# Fitting a nanobody to an ArsR-type helix-turn-helix protein

A tryptophan sits on a strand of the target, within reach of all three binding loops of a nanobody (VHH). Around it lie a tyrosine, several charged side chains, a short helix and a loop rich in proline and glycine. The target is an HTH arsR-type domain-containing protein from the Terrabacteria group.

Target sequence: MLEASALVFKALSDPARLKILAHLAQNQNPDGACCGPQPGLCACDLETVTGLSQPTVSHHMKCLVSVHLVKGEKRGKWMYYRIDPRGFALIKTFLPTIGG

Starting nanobody: EVQLLESGGGEVQPGGSLRLSCAASGFTFSESHMSWYRQAPGKQREWVSVIHFDDNTLYAESVKGRFTISRDNAKNTLYLQMSSLRAEDTAVYYCARRTSTSDGKYSRSWGQGTLVTVKP

A model of the two together, with the target as the first chain:
């Protein structure tokens, strides 16, 4: 529990990985995705929006996948990524809810 | 080999509309991600929009709500419908194709570009 949560926080402590997660979150439409394409970004989209090289993006995605913050899925010849709620749920118990 | 030929550029008044086309050949169009980029004078080329093989689309923040990317797989043609055009949209617009290479990298092929000028 503590060791797994610590790995999630370590993965979140990189500005590039936070930027990737922000873009993935912006392209998740749980409330608005009634009649559209499947959510997620391909690795090539992440290169475009972050300005990072393909090997750098691939490295960051492996880190995020390993702690269940992101999940990957092949669609045709393309690797797509989307938010995985499992890693976030794991650390939620360590984030106090502060009232208003 | 891979060929991308843009057309439909021209002069337009602010608030006007244009539709760009990109005729593609030399690859399996329906399995590619296709995108538009633009380059204004004195600036670096910037991404505008992408349409994925499954018709998922993404847009740069500066063009959301004004531009619509689409494609016709039967005609191997990519489109960009531009509306509510502004002076800052003046640029050479490039069609681009993304593909996966045998070494697991993604590469990009470019067209020659078509000029869009938004005049006062």
């Amino acid at each position: 529990m503590l060791e797994a949560s610590a790995l999630v926080f370590k993965a979140l402590s990189d500005p590039a990985r936070l930027k990737i997660l922000a873009h993935l979150a912006q392209n998740q439409n749980p409330d608005g995705a009634c009649c559209g394409p499947q959510p997620g970004l391909c690795a090539c989209d992440l290169e475009t929006v972050t300005g990072l090289s393909q090997p750098t993006v691939s490295h960051h995605m492996k880190c995020l996948v390993s702690v269940h913050l992101v999940k990957g899925e092949k669609r045709g010849k393309w690797m797509y990524y989307r938010i995985d709620p499992r890693g976030f749920a794991l650390i939620k118990t360590f984030l106090p809810t502060i009232g208003g | 080999e891979v060929q991308l030929l843009e057309s439909g550029g021209g002069e337009v008044q602010p608030g006007g509309s244009l539709r760009l086309s990109c005729a593609a050949s030399g690859f399996t169009f329906s399995e590619s991600h296709m995108s538009w980029y633009r380059q204004a004078p004195g600036k670096q080329r910037e991404w505008v929009s992408v349409i994925h093989f499954d018709d998922n689309t993404l847009y740069a923040e500066s063009v959301k709500g004004r531009f619509t990317i689409s494609r016709d797989n039967a005609k191997n043609t990519l489109y960009l419908q531009m509306s509510s055009l502004r002076a800052e949209d003046t640029a050479v617009y490039y069609c681009a194709r993304r593909t996966s290479t045998s070494d697991g990298k993604y590469s990009r092929s470019w067209g020659q570009g078509t000029l869009v000028t938004v005049k006062p």

The structures and binding effects described here all come from computation, not measurement. Each trial makes one or two substitutions in the nanobody and is compared with the best design so far. Numbering runs sequentially along each chain and follows no antibody scheme.

## The target's short helix and neighboring strand

Trial 1: what does H52F+Y106S do? In CDR2, binder H52 hydrogen-bonds to target D45 and Y80. In CDR3, binder Y106 lies against target A43, C44, Q54 and W78.

Prediction: The variant underperforms badly in silico, with no reliable binding pose. Losing either the histidine's hydrogen bonds or the tyrosine's broad ring could be responsible.

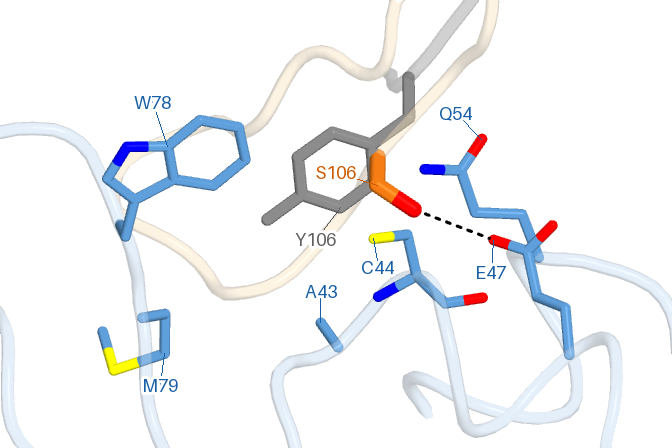
Y106S near target A43, C44, Q54 and W78, with the old side chain in gray, the new one in orange and target residues in blue. Only one of the repeated predictions is pictured each time, with dashes for its possible hydrogen bonds; the text goes by what most predictions agree on, which may be fewer bonds.

Trial 2: how does H52L fare on its own? It replaces the same histidine, which both touches and hydrogen-bonds to target D45 and Y80.

Prediction: It underperforms by a wide margin in silico and cannot be placed with confidence. Like phenylalanine, leucine offers no side-chain hydrogen bonds, so it probably leaves these polar target groups without a partner.

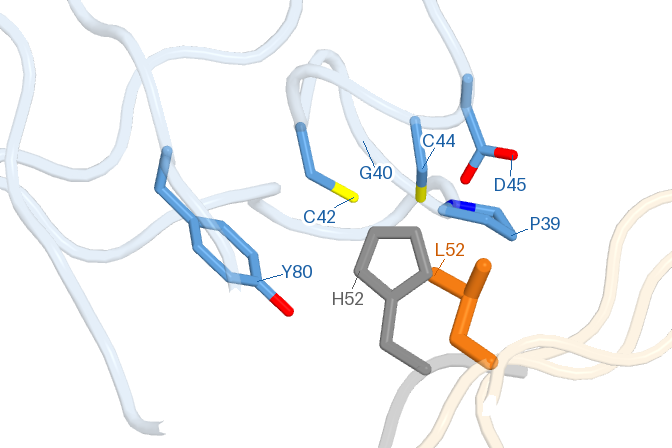
H52L beside target D45 and Y80.

Trial 3: what comes of R98L in CDR3? Binder R98 rests against target C44 and W78 and forms a salt bridge with target E47.

Prediction: R98L outperforms the start in silico and is carried forward. Leucine gives up the salt bridge but still meets target C44 and W78, nonpolar neighbors that may prefer a compact hydrophobic side chain. Elsewhere, binder S100 gains contact with target W78, while binder H33 and N56 draw away from target C42 and P37, respectively.

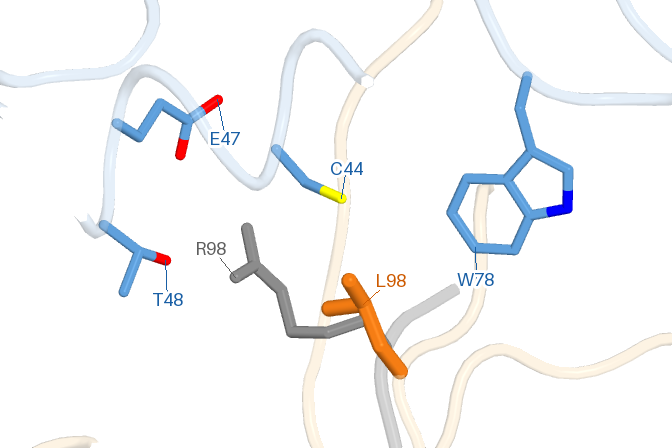
R98L among target C44, E47, T48 and W78.

Trial 4: what happens with H33W+L58Y? Binder H33, in CDR1, touches target W78 and hydrogen-bonds to target Y80. Binder L58 leans on target D45.

Prediction: In silico, the pair greatly underperforms the best design so far, and no dependable pose emerges. Both new side chains are larger, so crowding is plausible, though neither can be singled out.

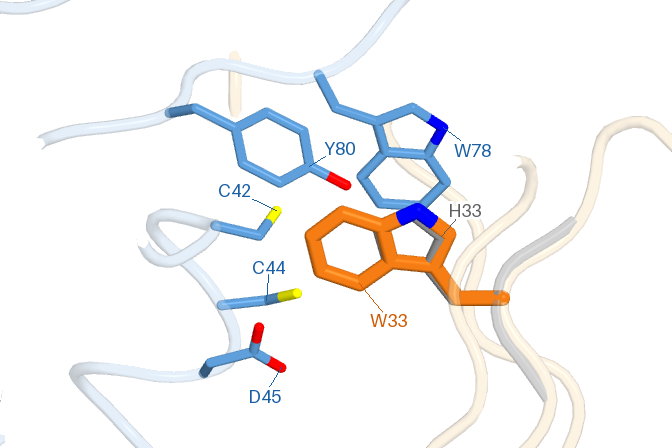
H33W laid onto the earlier design's pose, near target C42, W78 and Y80.

Trial 5: what is the effect of F53L? The ring of binder F53 nestles against target R75, W78 and Y80.

Prediction: This variant underperforms severely in silico, leaving its placement uncertain. Leucine is still hydrophobic, which suggests that shape matters here: a flat ring suits the flat faces of arginine, tryptophan and tyrosine.

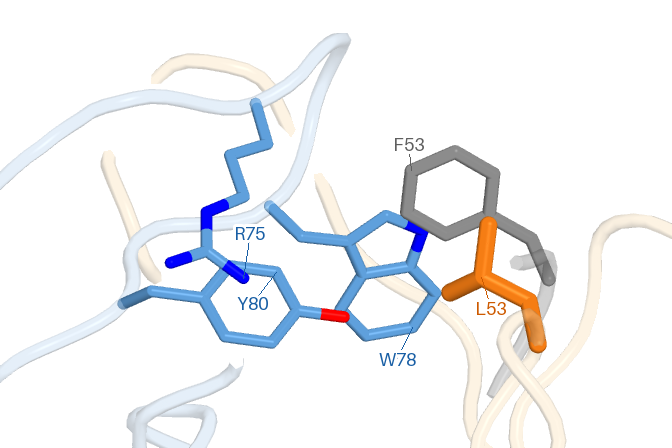
F53L beside target R75, W78 and Y80.

## The proline-glycine loop and the rim of the site

Trial 6: how does N56W+G104S compare? In the best design so far, binder N56 only grazes target G40, and binder G104 hardly reaches target Q54.

Prediction: Together they outperform that design in silico, and both are kept. Binder W56 spreads over target N27 and the loop from P37 to L41, while binder S104 touches and hydrogen-bonds to target S58. Binder D54 gains a hydrogen bond to the target Q38 backbone and binder D103 meets target M79, although binder L58 leaves target D45. Prolines and exposed backbone make a plausible bed for a tryptophan ring, but this trial cannot divide the credit.

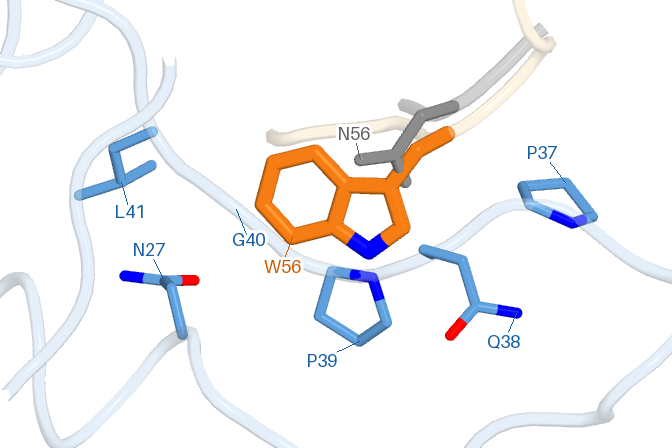
N56W with target N27 and the loop from P37 to L41.

Trial 7: what does S100A change? Binder S100 hydrogen-bonds to the backbone of target K77 and touches target W78.

Prediction: The two designs run about level in silico, so serine stays. Alanine contacts target K77 and W78 without the hydrogen bond, and the bond between binder S104 and target S58 also disappears. These bonds may add little, or the new packing may offset their loss.

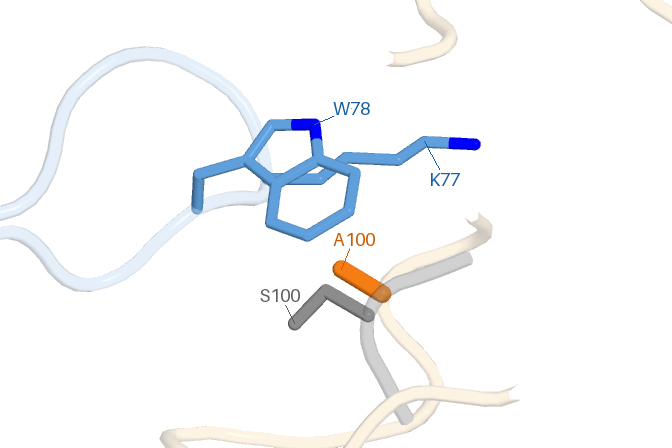
S100A next to target K77 and W78.

Trial 8: where does E31S+W56R land? Binder E31 forms a salt bridge with target K77 and a backbone hydrogen bond to target W78. Binder W56 covers the target's proline-glycine loop.

Prediction: It underperforms the best design so far in silico. Binder S31 keeps the backbone bond but loses the salt bridge. Binder R56 touches target P37 and hydrogen-bonds to the target G40 backbone, yet covers less of the loop and brings its positive charge near target R75. Binder D54 also loses its bond to target Q38. Poorer charge pairing and reduced loop coverage could both contribute.

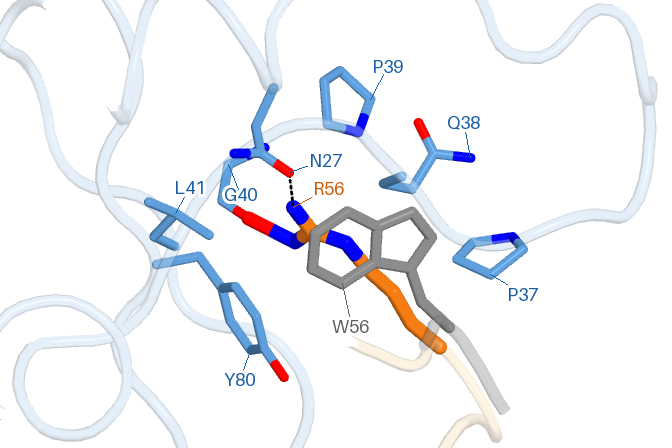
W56R beside target N27, P37, G40 and Y80.

Trial 9: does D55G make a difference? Binder D55, in CDR2, only brushes target P37.

Prediction: D55G outperforms the best design so far in silico and takes its place. Glycine makes just as little contact with target P37, so the contacts do not explain the gain. It may let CDR2 turn more comfortably, or help by removing a negative charge next to binder D54.

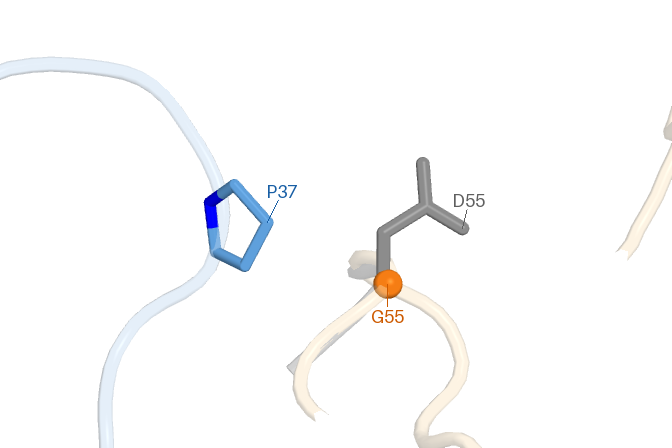
D55G near target P37.

Trial 10: what follows from W56S? Binder W56 lies across target N27, P37, Q38, P39, G40 and L41.

Prediction: The serine variant underperforms heavily in silico and has no trustworthy pose. This single substitution isolates the tryptophan's importance in this design, and the likely reason is that serine is far too small to span the loop.

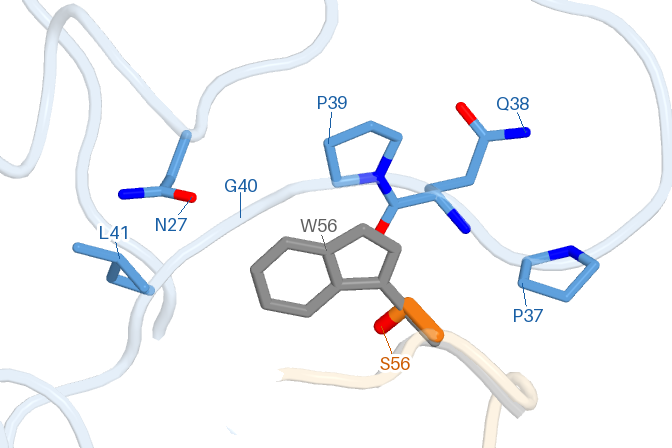
W56S laid onto the earlier design's pose, with target N27 and P37 through L41.

## CDR1 and the strand around target W78

Trial 11: how does the design respond to S32P+F53P? Binder S32 scarcely touches target W78, whereas binder F53 sits against target R75, W78 and Y80.

Prediction: The double proline underperforms in silico. Binder P32 remains marginal, and binder P53 only skims target W78 and Y80. Binder H52 loses its hydrogen bond to target Y80, although binder H33 gains packing against target C42 and Y80. The missing aromatic ring is a likely cost, and either proline could reshape its loop. The contacts do not make clear why this pair suffers less than F53L.

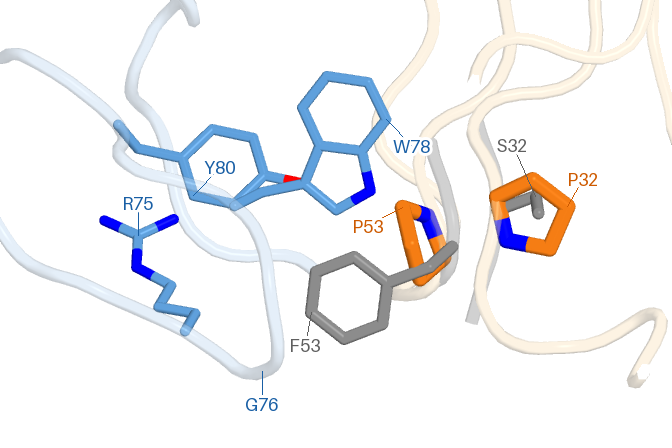
S32P+F53P near target R75, W78 and Y80.

Trial 12: what about E31K+S100F? Binder E31 pairs with the charge of target K77, while binder S100 bonds to that lysine's backbone and touches target W78.

Prediction: In silico it underperforms by a large margin, with no convincing pose. A lysine would face another positive charge, and phenylalanine may not fit where serine and alanine do. Either could account for the result.

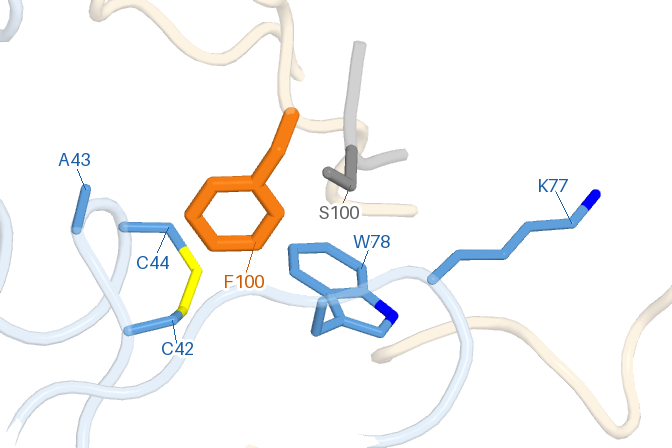
S100F laid onto the earlier design's pose, near target C44, K77 and W78.

Trial 13: what does H33R alone do? Binder H33 contacts target W78 and hydrogen-bonds to target Y80.

Prediction: Arginine sharply underperforms histidine in silico, and the complex cannot be modelled with confidence. Arginine can also donate hydrogen bonds, so the position probably depends on histidine's compact shape or tolerates a full charge poorly.

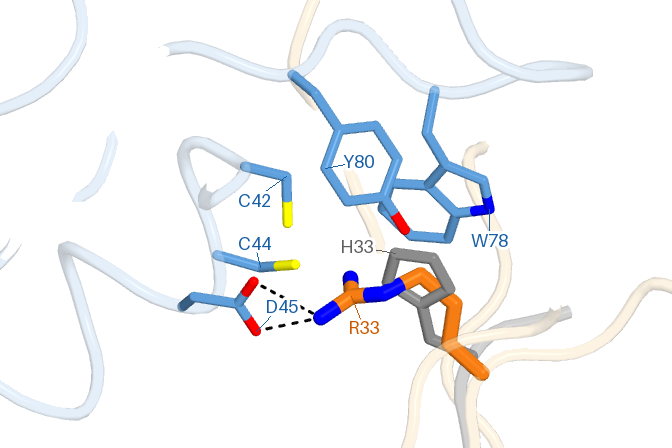
H33R among target C42, D45, W78 and Y80.

## CDR3 contacts and the aromatic patch

Trial 14: how does S104Y fare? Binder S104 hydrogen-bonds to target S58, on a helix.

Prediction: It roughly matches the best design so far in silico and is not adopted. Tyrosine reaches target S58, M61, K62 and Y81, but the serine's hydrogen bond is gone. Neighboring binder D103 gains a backbone hydrogen bond to target Y81 and loses its salt bridge with target K74. The gains and losses may simply cancel.

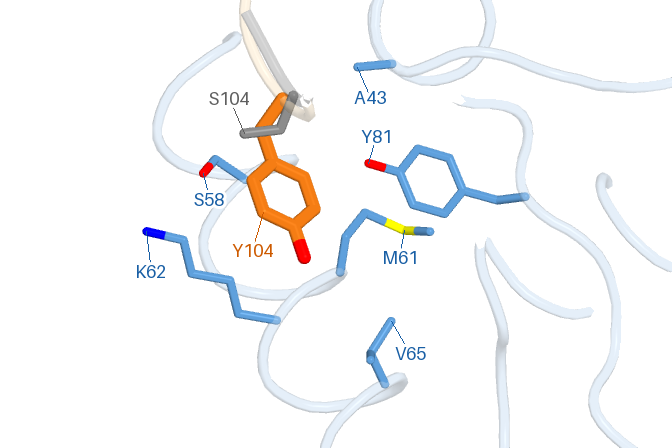
S104Y beside target S58, M61, K62 and Y81.

Trial 15: what results from F53M+D103A? Binder F53 meets target R75, W78 and Y80. Binder D103 forms a salt bridge with target K74 and touches target M79.

Prediction: The combination strongly underperforms in silico and yields no reliable pose. That fits the apparent need for a ring at binder position 53, so the separate cost of removing the salt bridge remains unknown.

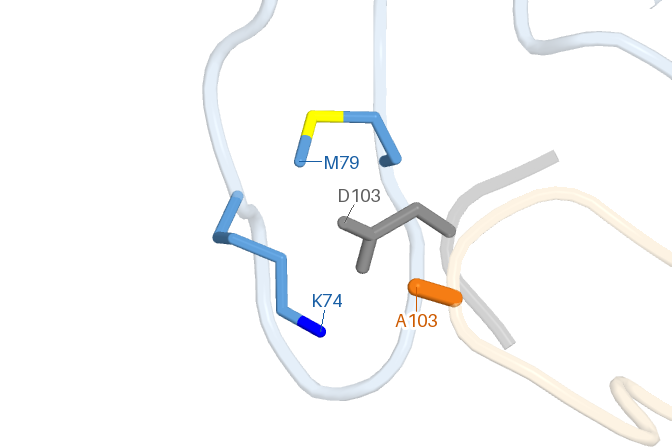
D103A laid onto the earlier design's pose, with target K74 and M79.

Trial 16: how does F53D+W56S compare? Binder F53 rests on target R75, W78 and Y80, and binder W56 on the target's proline-glycine loop.

Prediction: This pair underperforms drastically in silico, its pose unresolved. W56S is already very costly alone, and swapping both rings for small polar groups presumably strips much of the packing surface from CDR2.

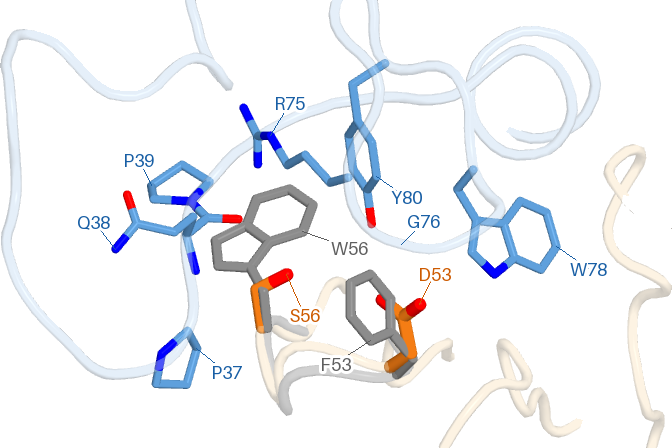
F53D+W56S laid onto the earlier design's pose, near target P37, P39, R75, W78 and Y80.

Trial 17: what happens with H33M+Y106S? Binder H33 touches target W78 and hydrogen-bonds to target Y80. Binder Y106 now lies against target A43, C44, E47 and Q54, with a hydrogen bond to that glutamate and a backbone bond to that glutamine.

Prediction: The variant underperforms by a long way in silico and cannot be placed reliably. Methionine cannot reproduce histidine's hydrogen bonding, and serine lacks tyrosine's reach. Both may matter, but Y106S is never tried alone.

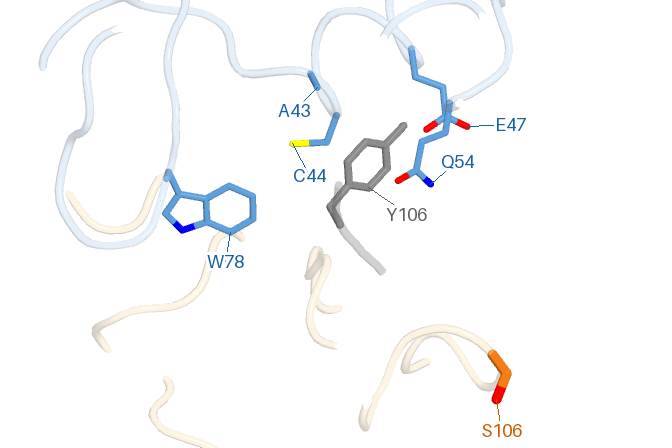
Y106S laid onto the earlier design's pose, beside target A43, C44, E47 and Q54.

## The whole interface

The best design overall comes from trial 9 and carries D55G+N56W+R98L+G104S. It far outperforms the start in silico, and its interface is predicted with moderate confidence.

Final nanobody: EVQLLESGGGEVQPGGSLRLSCAASGFTFSESHMSWYRQAPGKQREWVSVIHFDGWTLYAESVKGRFTISRDNAKNTLYLQMSSLRAEDTAVYYCARLTSTSDSKYSRSWGQGTLVTVKP

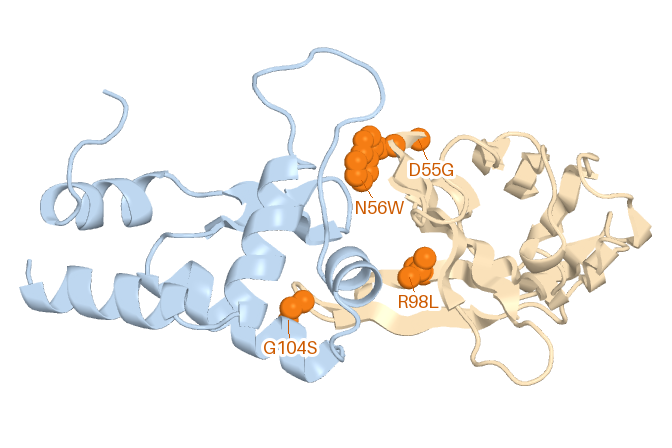
The final complex, with the target in pale blue, the binder in pale orange and side chains that differ from the start as orange spheres.

The predictions favor a binder that surrounds target W78 and Y80 with rings: hydrogen-bonding histidines at binder positions 33 and 52, and phenylalanine at 53. They also favor tryptophan at binder position 56 to cover the proline-glycine loop, leucine over arginine at 98, and glycine over aspartate at 55.

Around this core, the modelled interface pairs binder E31, D103 and R108 with the opposite charges of target K77, K74 and E47, respectively. Binder Y106 lies against the short helix, as does the binder's framework W47, at target T48 and V49. No trial isolates these contacts, so the case for keeping them is less direct. There is more freedom at binder position 100, which accepts serine or alanine, and at 104, which accepts serine or tyrosine.

The predictions argue against replacing either histidine with a nonpolar or larger side chain, removing the aromatic rings at binder positions 53 and 56 and, more tentatively, placing positive charges near target R75 and K77.